Mutations in a minibinder against an anti-sigma factor antagonist

The target was an anti-sigma factor antagonist, or possibly one domain of it, with this sequence: MADNREAVGHGRLTVVRTETDDITVLGLDGEIDHQSVGGLTRALSPADTAAGRRVVVDLSQVTFMDSSGVNALIGAFHSTQTAQGWLRLVGARGAVLRTLQLVGLDTFVPFHPTLEDALAATDPDN

The starting design was a 75-residue minibinder: MFLFKRKMKKAKKKILKAIAKGDKDPKVYRKLFIEVRKIYSEYWKENGGANAEEASAFSDDVFGSATGIIKELAQ

Here is the predicted structure of the unmutated complex.
Amino acid sequence: MADNREAVGHGRLTVVRTETDDITVLGLDGEIDHQSVGGLTRALSPADTAAGRRVVVDLSQVTFMDSSGVNALIGAFHSTQTAQGWLRLVGARGAVLRTLQLVGLDTFVPFHPTLEDALAATDPDN
Amino acid sequence: MFLFKRKMKKAKKKILKAIAKGDKDPKVYRKLFIEVRKIYSEYWKENGGANAEEASAFSDDVFGSATGIIKELAQ
Repeated sequence: MADNREAVGHGRLTVVRTETDDITVLGLDGEIDHQSVGGLTRALSPADTAAGRRVVVDLSQVTFMDSSGVNALIGAFHSTQTAQGWLRLVGARGAVLRTLQLVGLDTFVPFHPTLEDALAATDPDN
Repeated sequence: MFLFKRKMKKAKKKILKAIAKGDKDPKVYRKLFIEVRKIYSEYWKENGGANAEEASAFSDDVFGSATGIIKELAQ
């Protein structure tokens, strides 16, 4: 057996990118694991010379997330901070929300129930 | 990078020790994972994202070693 990974019928993720008012919104649908996380990390990667990076990740349609997804979001947070931007999460629920809270992501990345809330959010000092 | 790796190895050891003891308290693991995140954030701030891929691999290793307990506690 040259390939022993379980490729069929598992780990599919759809990433939809939308730009609005200099904010990138990534709508995710499906499962985030080692096989699928590449689509998310590519979508989170700075693609050009833009200085600031403001990103919303909509997790409302995400049904599973393992450590690869957690790590991708942590890396994205630091990338947005380097670009003097921000990262905000939308609609995490069920086991996904519990995973993110267990790893403490909620202590430094804002969670919002809806996309509208994430887009309207302001810094406490503003 | 040397200090970062040493801190990450110590943090990983604490997590593995809690797993070995059969600790099921989510608050225990949350505290340990926040420690990992602080080490990573401190490194990032000090190095401006330099060696981000290597640093990320150490973070992946730590969280990967805890995949089972994370899944169990997130149910």

Every structure here, and every gain, loss or lack of change in binding, was a computational estimate rather than a measurement.

The binder lay against a mostly helical face of the target. From its helix 2, R30, F33, I34 and R37 met the target stretch from Q101 to F108, while Y40, S41 and W44 gathered around target H78. From helix 3, S59 and D60 hydrogen-bonded to target N71, F63 covered target I74 and V103, I70 and L73 leaned on target L102, and A74 sat against target R98 and T99. Each variant was built on the best design so far, the parent, and compared with it.

As far as binding the target went, F33A/D60K was predicted to be strongly detrimental. In the parent, F33 rested against target L102 and V103, and D60 hydrogen-bonded to target N71. The variant could not be placed reliably on the target. It both removed an aromatic ring and reversed a charge, so neither mutation could be blamed alone.

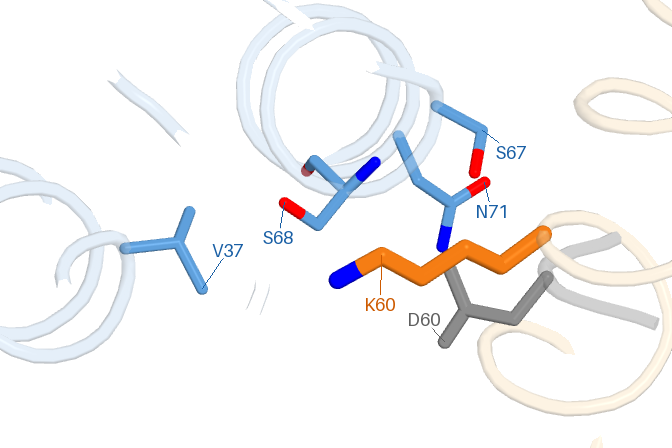
D60K overlaid on the parent's pose near target V37, S67, S68 and N71, with the old side chain gray, the new one orange and target residues blue. In every panel, a dashed line is a polar contact in that particular model; the text follows the consensus of the predictions, so the two can differ.

Incorporating W44H was expected to reduce affinity. The histidine still lay against target H78 but lost the tryptophan's hydrogen bond to target T82. The smaller ring may have fallen short in this setting, and a new contact between binder R37 and target I74 apparently did not compensate.

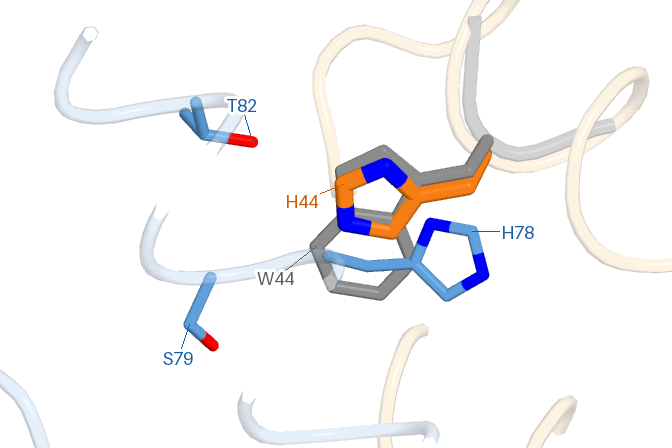
W44H beside target H78, S79 and T82.

Following Y40E/A74R, the modelled complex showed severely impaired binding. E40 only grazed target I74 and H78, which the tyrosine had covered, and R74 lost the alanine's close fit and backbone hydrogen bond to target R98. Binder F33, I34 and F63 also lost contacts, although R37 gained a hydrogen bond to the backbone of target V103. Either new charged side chain could have loosened the interface.

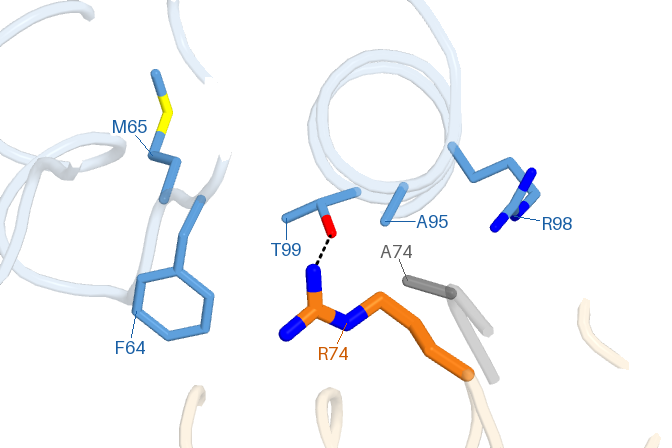
A74R among target F64, M65, A95, R98 and T99.

The computed effect of S56Q on binding was to strengthen it. The serine on helix 3 had scarcely reached target N71, whereas glutamine hydrogen-bonded to that residue's backbone. Its extra length probably carried a polar group across the gap. This variant became the parent.

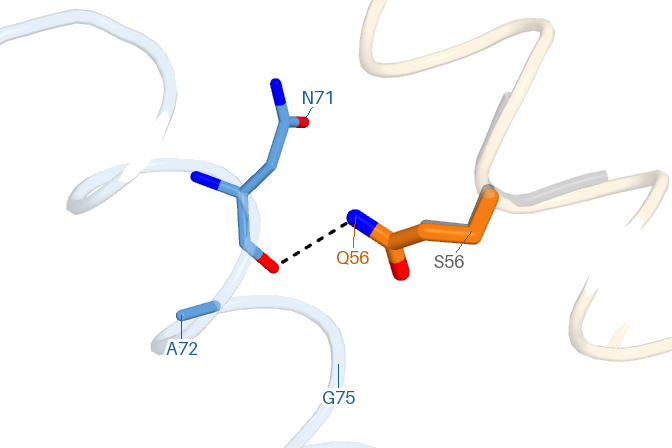
S56Q with target N71, A72 and G75.

In the Y40K variant, predicted recognition of the target was far poorer than in the parent. The tyrosine ring had spanned target I74 and H78, and with lysine no dependable binding arrangement emerged. A flexible, charged chain was presumably a poor substitute for that broad surface, in keeping with the weak contact made earlier by glutamate.

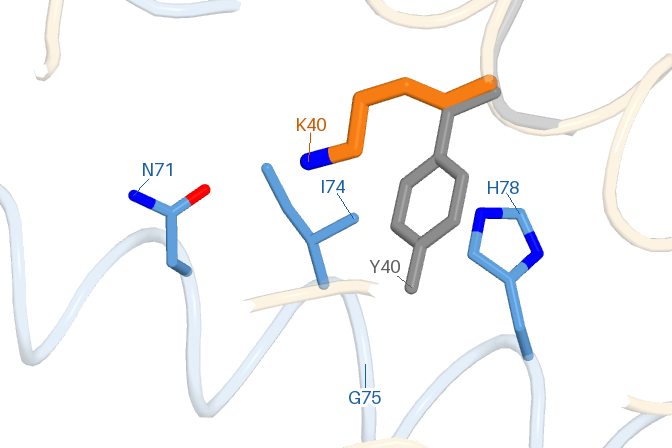
Y40K overlaid on the parent's pose near target N71, I74, G75 and H78.

For target binding, A74L was computed to be highly detrimental. Leucine still touched target R98 and T99, but the backbone hydrogen bond to R98 disappeared, and binder F63 lost contact with target V70. The added bulk may have held the end of helix 3 away from the surface.

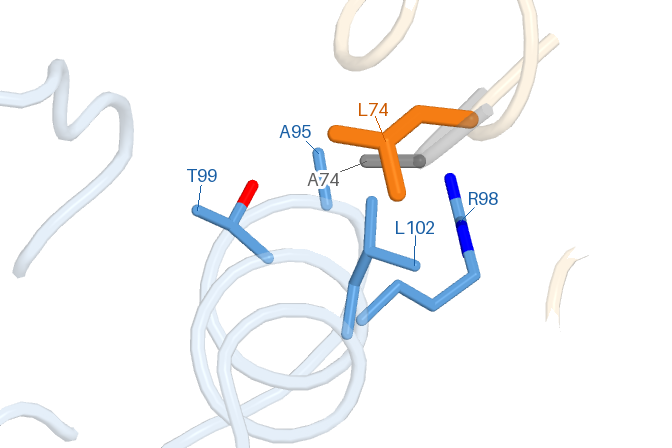
A74L beside target A95, R98, T99 and L102.

Introducing R30T was predicted to reduce affinity sharply. Arginine had formed a salt bridge with target D106 and a hydrogen bond to the backbone of target Q101. Threonine instead touched target L102 and bonded to its backbone, while binder I34 came away from target G104. A short, neutral side chain apparently could not replace arginine's reach and charge.

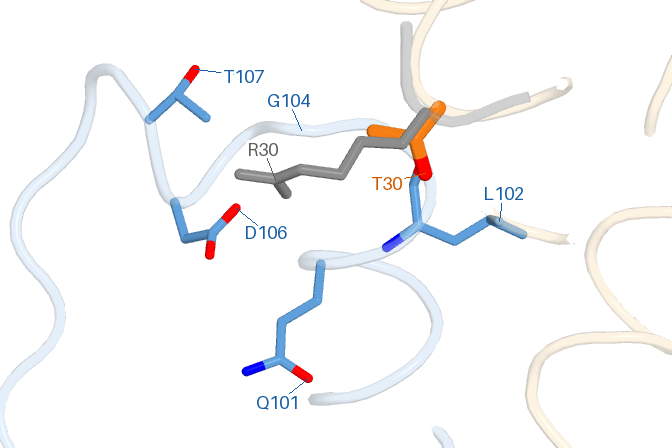
R30T with target Q101, L102, G104, D106 and T107.

After F33T, the complex showed greatly impaired binding in the prediction. The variant had no trustworthy placement on the target. Threonine, small and partly polar, seemed ill suited to covering target L102 and V103 as phenylalanine had. This suggested that losing the ring could have been enough to account for F33A/D60K as well.

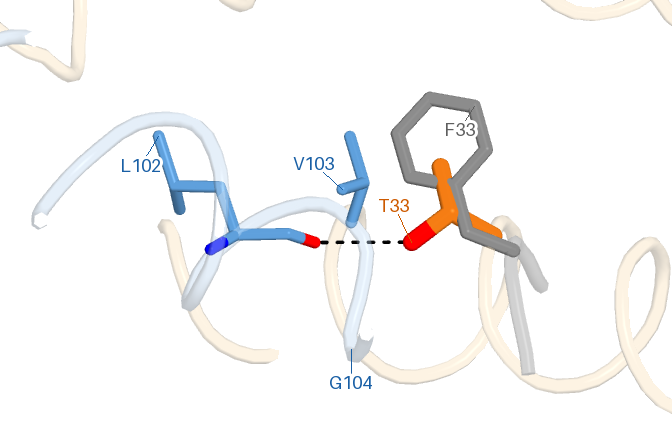
F33T near target L102, V103 and G104.

What T67M did to modelled binding was weaken it. Threonine on helix 3 had only brushed target S67, while methionine lay against both target D66 and S67, and binder F63 lost its contact with target V70. Setting a nonpolar chain against polar residues was probably a poor trade for that hydrophobic contact.

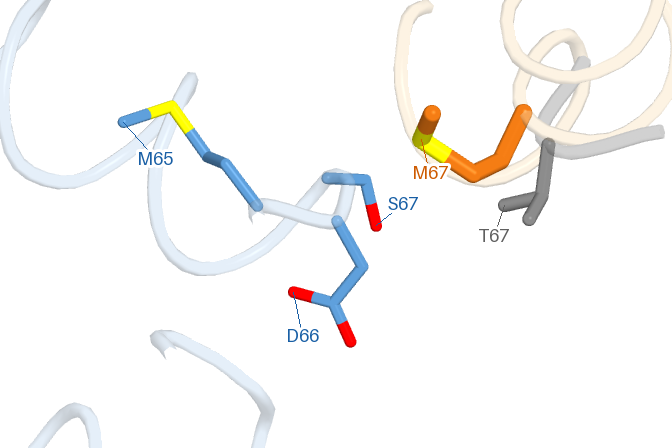
T67M beside target M65, D66 and S67.

With A74Q, recognition of the target was expected to fall far below the parent's. Glutamine kept the backbone hydrogen bond to target R98, touched target A95, and added hydrogen bonds to target T99 and the backbone of target M65. These contacts did not explain the loss, though a preference for a small residue would fit the leucine and arginine variants too.

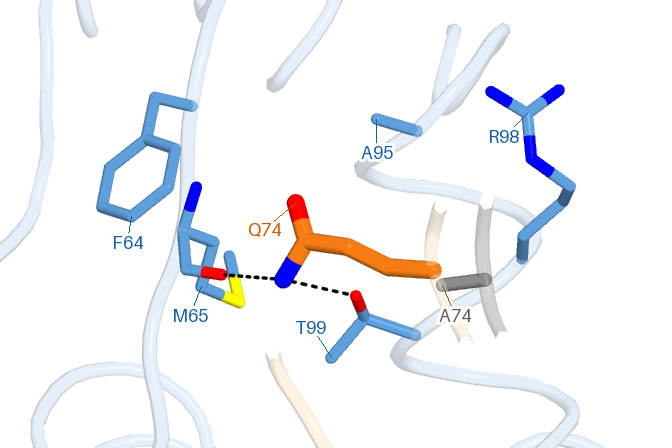
A74Q among target F64, M65, A95, R98 and T99.

In terms of predicted binding, W44H/D60G was beneficial. Like the tryptophan in this parent, H44 lay against target H78 and hydrogen-bonded to its backbone and to target T82, though it no longer touched target S79. G60 bonded to target N71 through its own backbone, and binder Q56 gained a similar bond. Histidine thus made the bond to target T82 that it had missed before, perhaps because Q56 or G60 altered the local fit. Both mutations were carried forward.

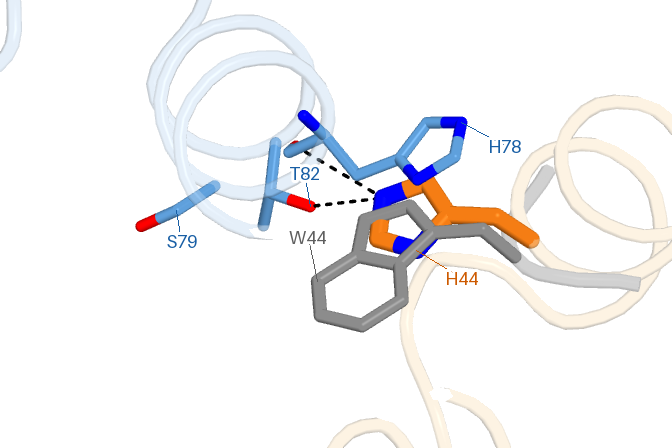
W44H, from the W44H/D60G variant, with target H78, S79 and T82.

Incorporating L73F was not expected to alter affinity appreciably. Either side chain rested on target L102, while neighbouring binder A74 exchanged close contact with target R98 for target A95. The position seemed to accept either hydrophobic shape, and the parent kept its leucine.

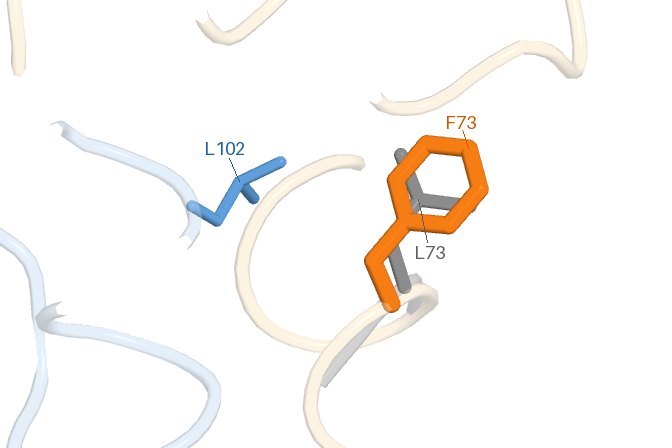
L73F next to target L102.

Following R37L, the modelled complex showed improved binding. Arginine had hydrogen-bonded to target T107 and touched target F108. Leucine gave up that bond but nestled among target I74, G104 and F108, and binder Q56 gained contact with target G75. This largely nonpolar patch probably suited a compact hydrophobic residue better than a charged one. The variant became the new parent.

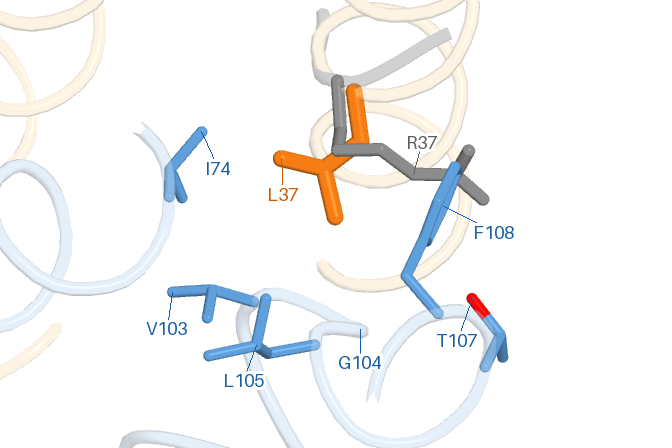
R37L among target I74, V103, G104, L105, T107 and F108.

The reversion G60D left computed binding about as it was. Aspartate kept the backbone hydrogen bond to target N71 and pressed against that residue, and binder H44 gained contact with target Q81 and T82. Meanwhile binder S59 and the backbone of Q56 lost their bonds to target N71, and Q56 left target G75. These changes may have cancelled, which suggested that glycine had not been essential to the gain from W44H/D60G. The parent retained G60.

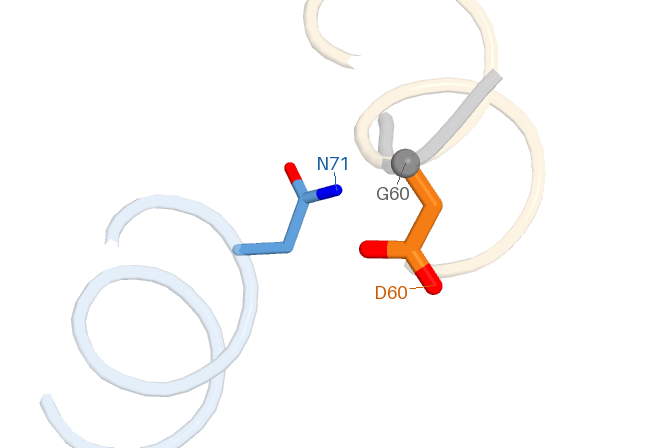
G60D next to target N71.

In the P26L/Y29R variant, predicted recognition was much poorer than in the parent. Both original residues, early in helix 2, had only skimmed target L102, yet the variant could not be positioned with confidence. Such slight contacts did not explain the result. An effect on the binder's own fold was possible, but neither mutation was tested alone.

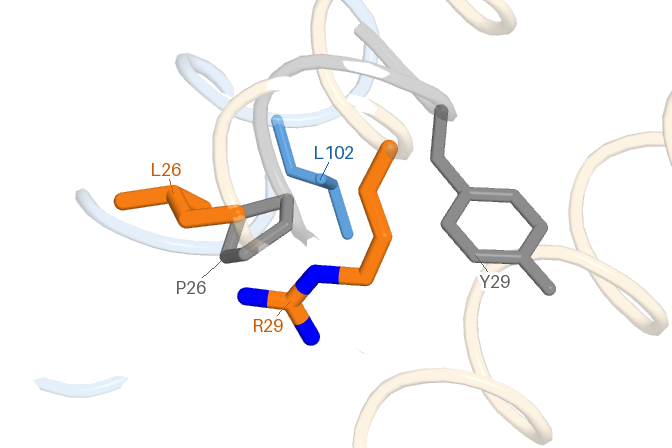
P26L/Y29R overlaid on the parent's pose near target L102.

As far as computed binding went, I34L was essentially neutral. Leucine kept the contact with target G104 and added target T107, while binder I70 lost touch with target V103. The two similarly sized hydrophobic residues appeared interchangeable here, and I34 stayed.

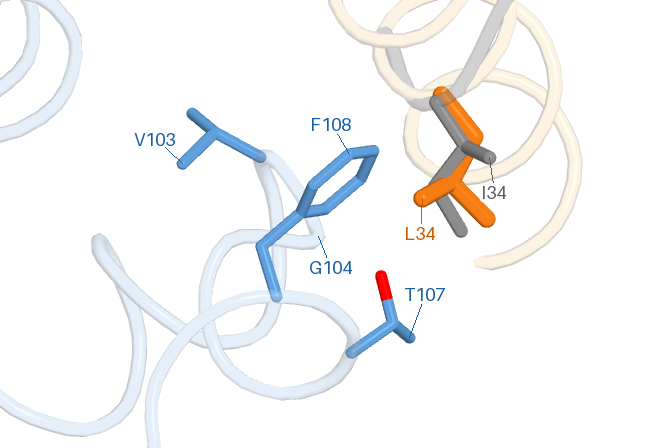
I34L with target V103, G104, T107 and F108.

Adding F33Y/Q75R was predicted to reduce affinity greatly. The binder shifted, with Y33 meeting target L115 in place of L102 and V103. The terminal glutamine had grazed target R98, but arginine found no lasting partner, and binder Q56 and I70 lost contacts too. A hydroxyl may have been unwelcome in the nonpolar site of F33, although its effect could not be separated from that of Q75R.

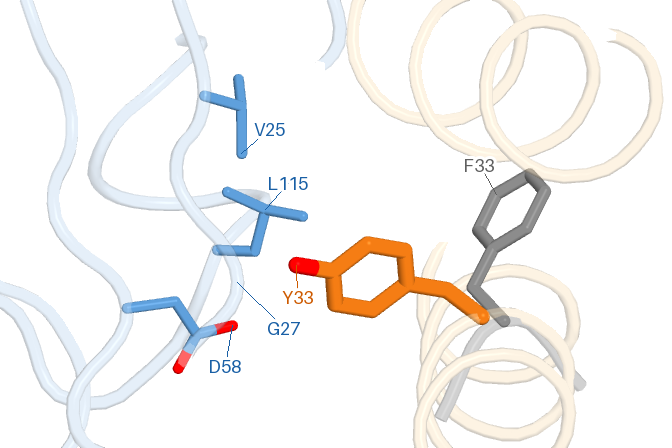
F33Y, with the parent binder overlaid on the variant's pose, near target V25, G27, D58 and L115.

After I70T, the complex showed impaired binding in the model. Isoleucine had lain across target T99, L102 and V103. Threonine touched target R98 and hydrogen-bonded to target T99 but left the hydrophobic pair. Binder L73 also lost target L102, and A74 its bond to target R98. New contacts elsewhere, including binder Y29 on target L102, apparently did not make up for the lost nonpolar cover, and the mutation was dropped.

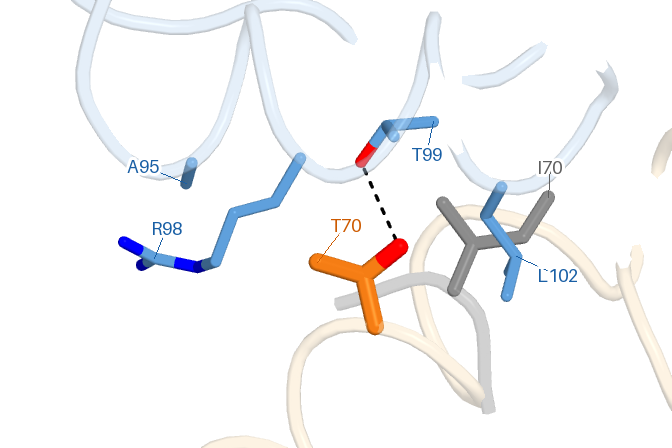
I70T, with the parent binder overlaid on the variant's pose, near target A95, R98, T99 and L102.

The best design overall carried R37L/W44H/S56Q/D60G, had a confidently modelled interface, and was predicted to bind far better than the start: MFLFKRKMKKAKKKILKAIAKGDKDPKVYRKLFIEVLKIYSEYHKENGGANAEEAQAFSGDVFGSATGIIKELAQ

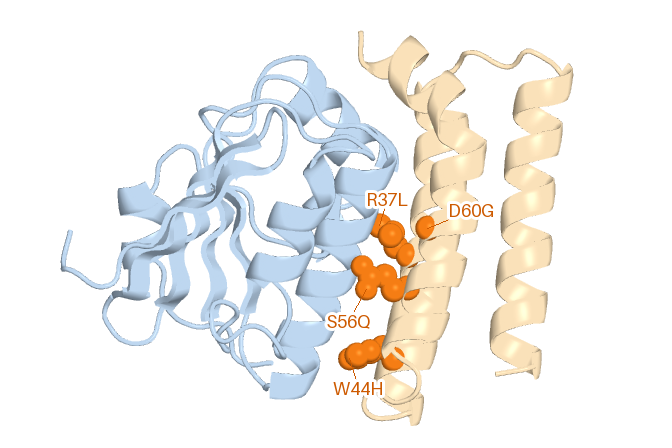
The whole final complex, with the target pale blue, the binder pale orange and the side chains that differ from the start as orange spheres.

Against this target, the predictions favored a hydrophobic centre: binder F33 and I70 over target L102 and V103, L37 against target I74 and F108, and the ring of Y40 across target I74 and H78. Binder F63 belonged to this centre but was never varied. Positions 34 and 73 tolerated the hydrophobic replacements tried.

Around that centre, they favored polar groups able to reach their partners: R30 for target D106, Q56 for the backbone of target N71, and H44 for target H78 and T82, though histidine fared well only in designs containing Q56. Position 60 accepted glycine or aspartate, and position 74 did best as a small alanine. The predictions argued against bulk at 74, methionine at 67, threonine at 30, 33 or 70, and a charged residue at 40, and they showed that extra hydrogen bonds alone were no guarantee of a better design.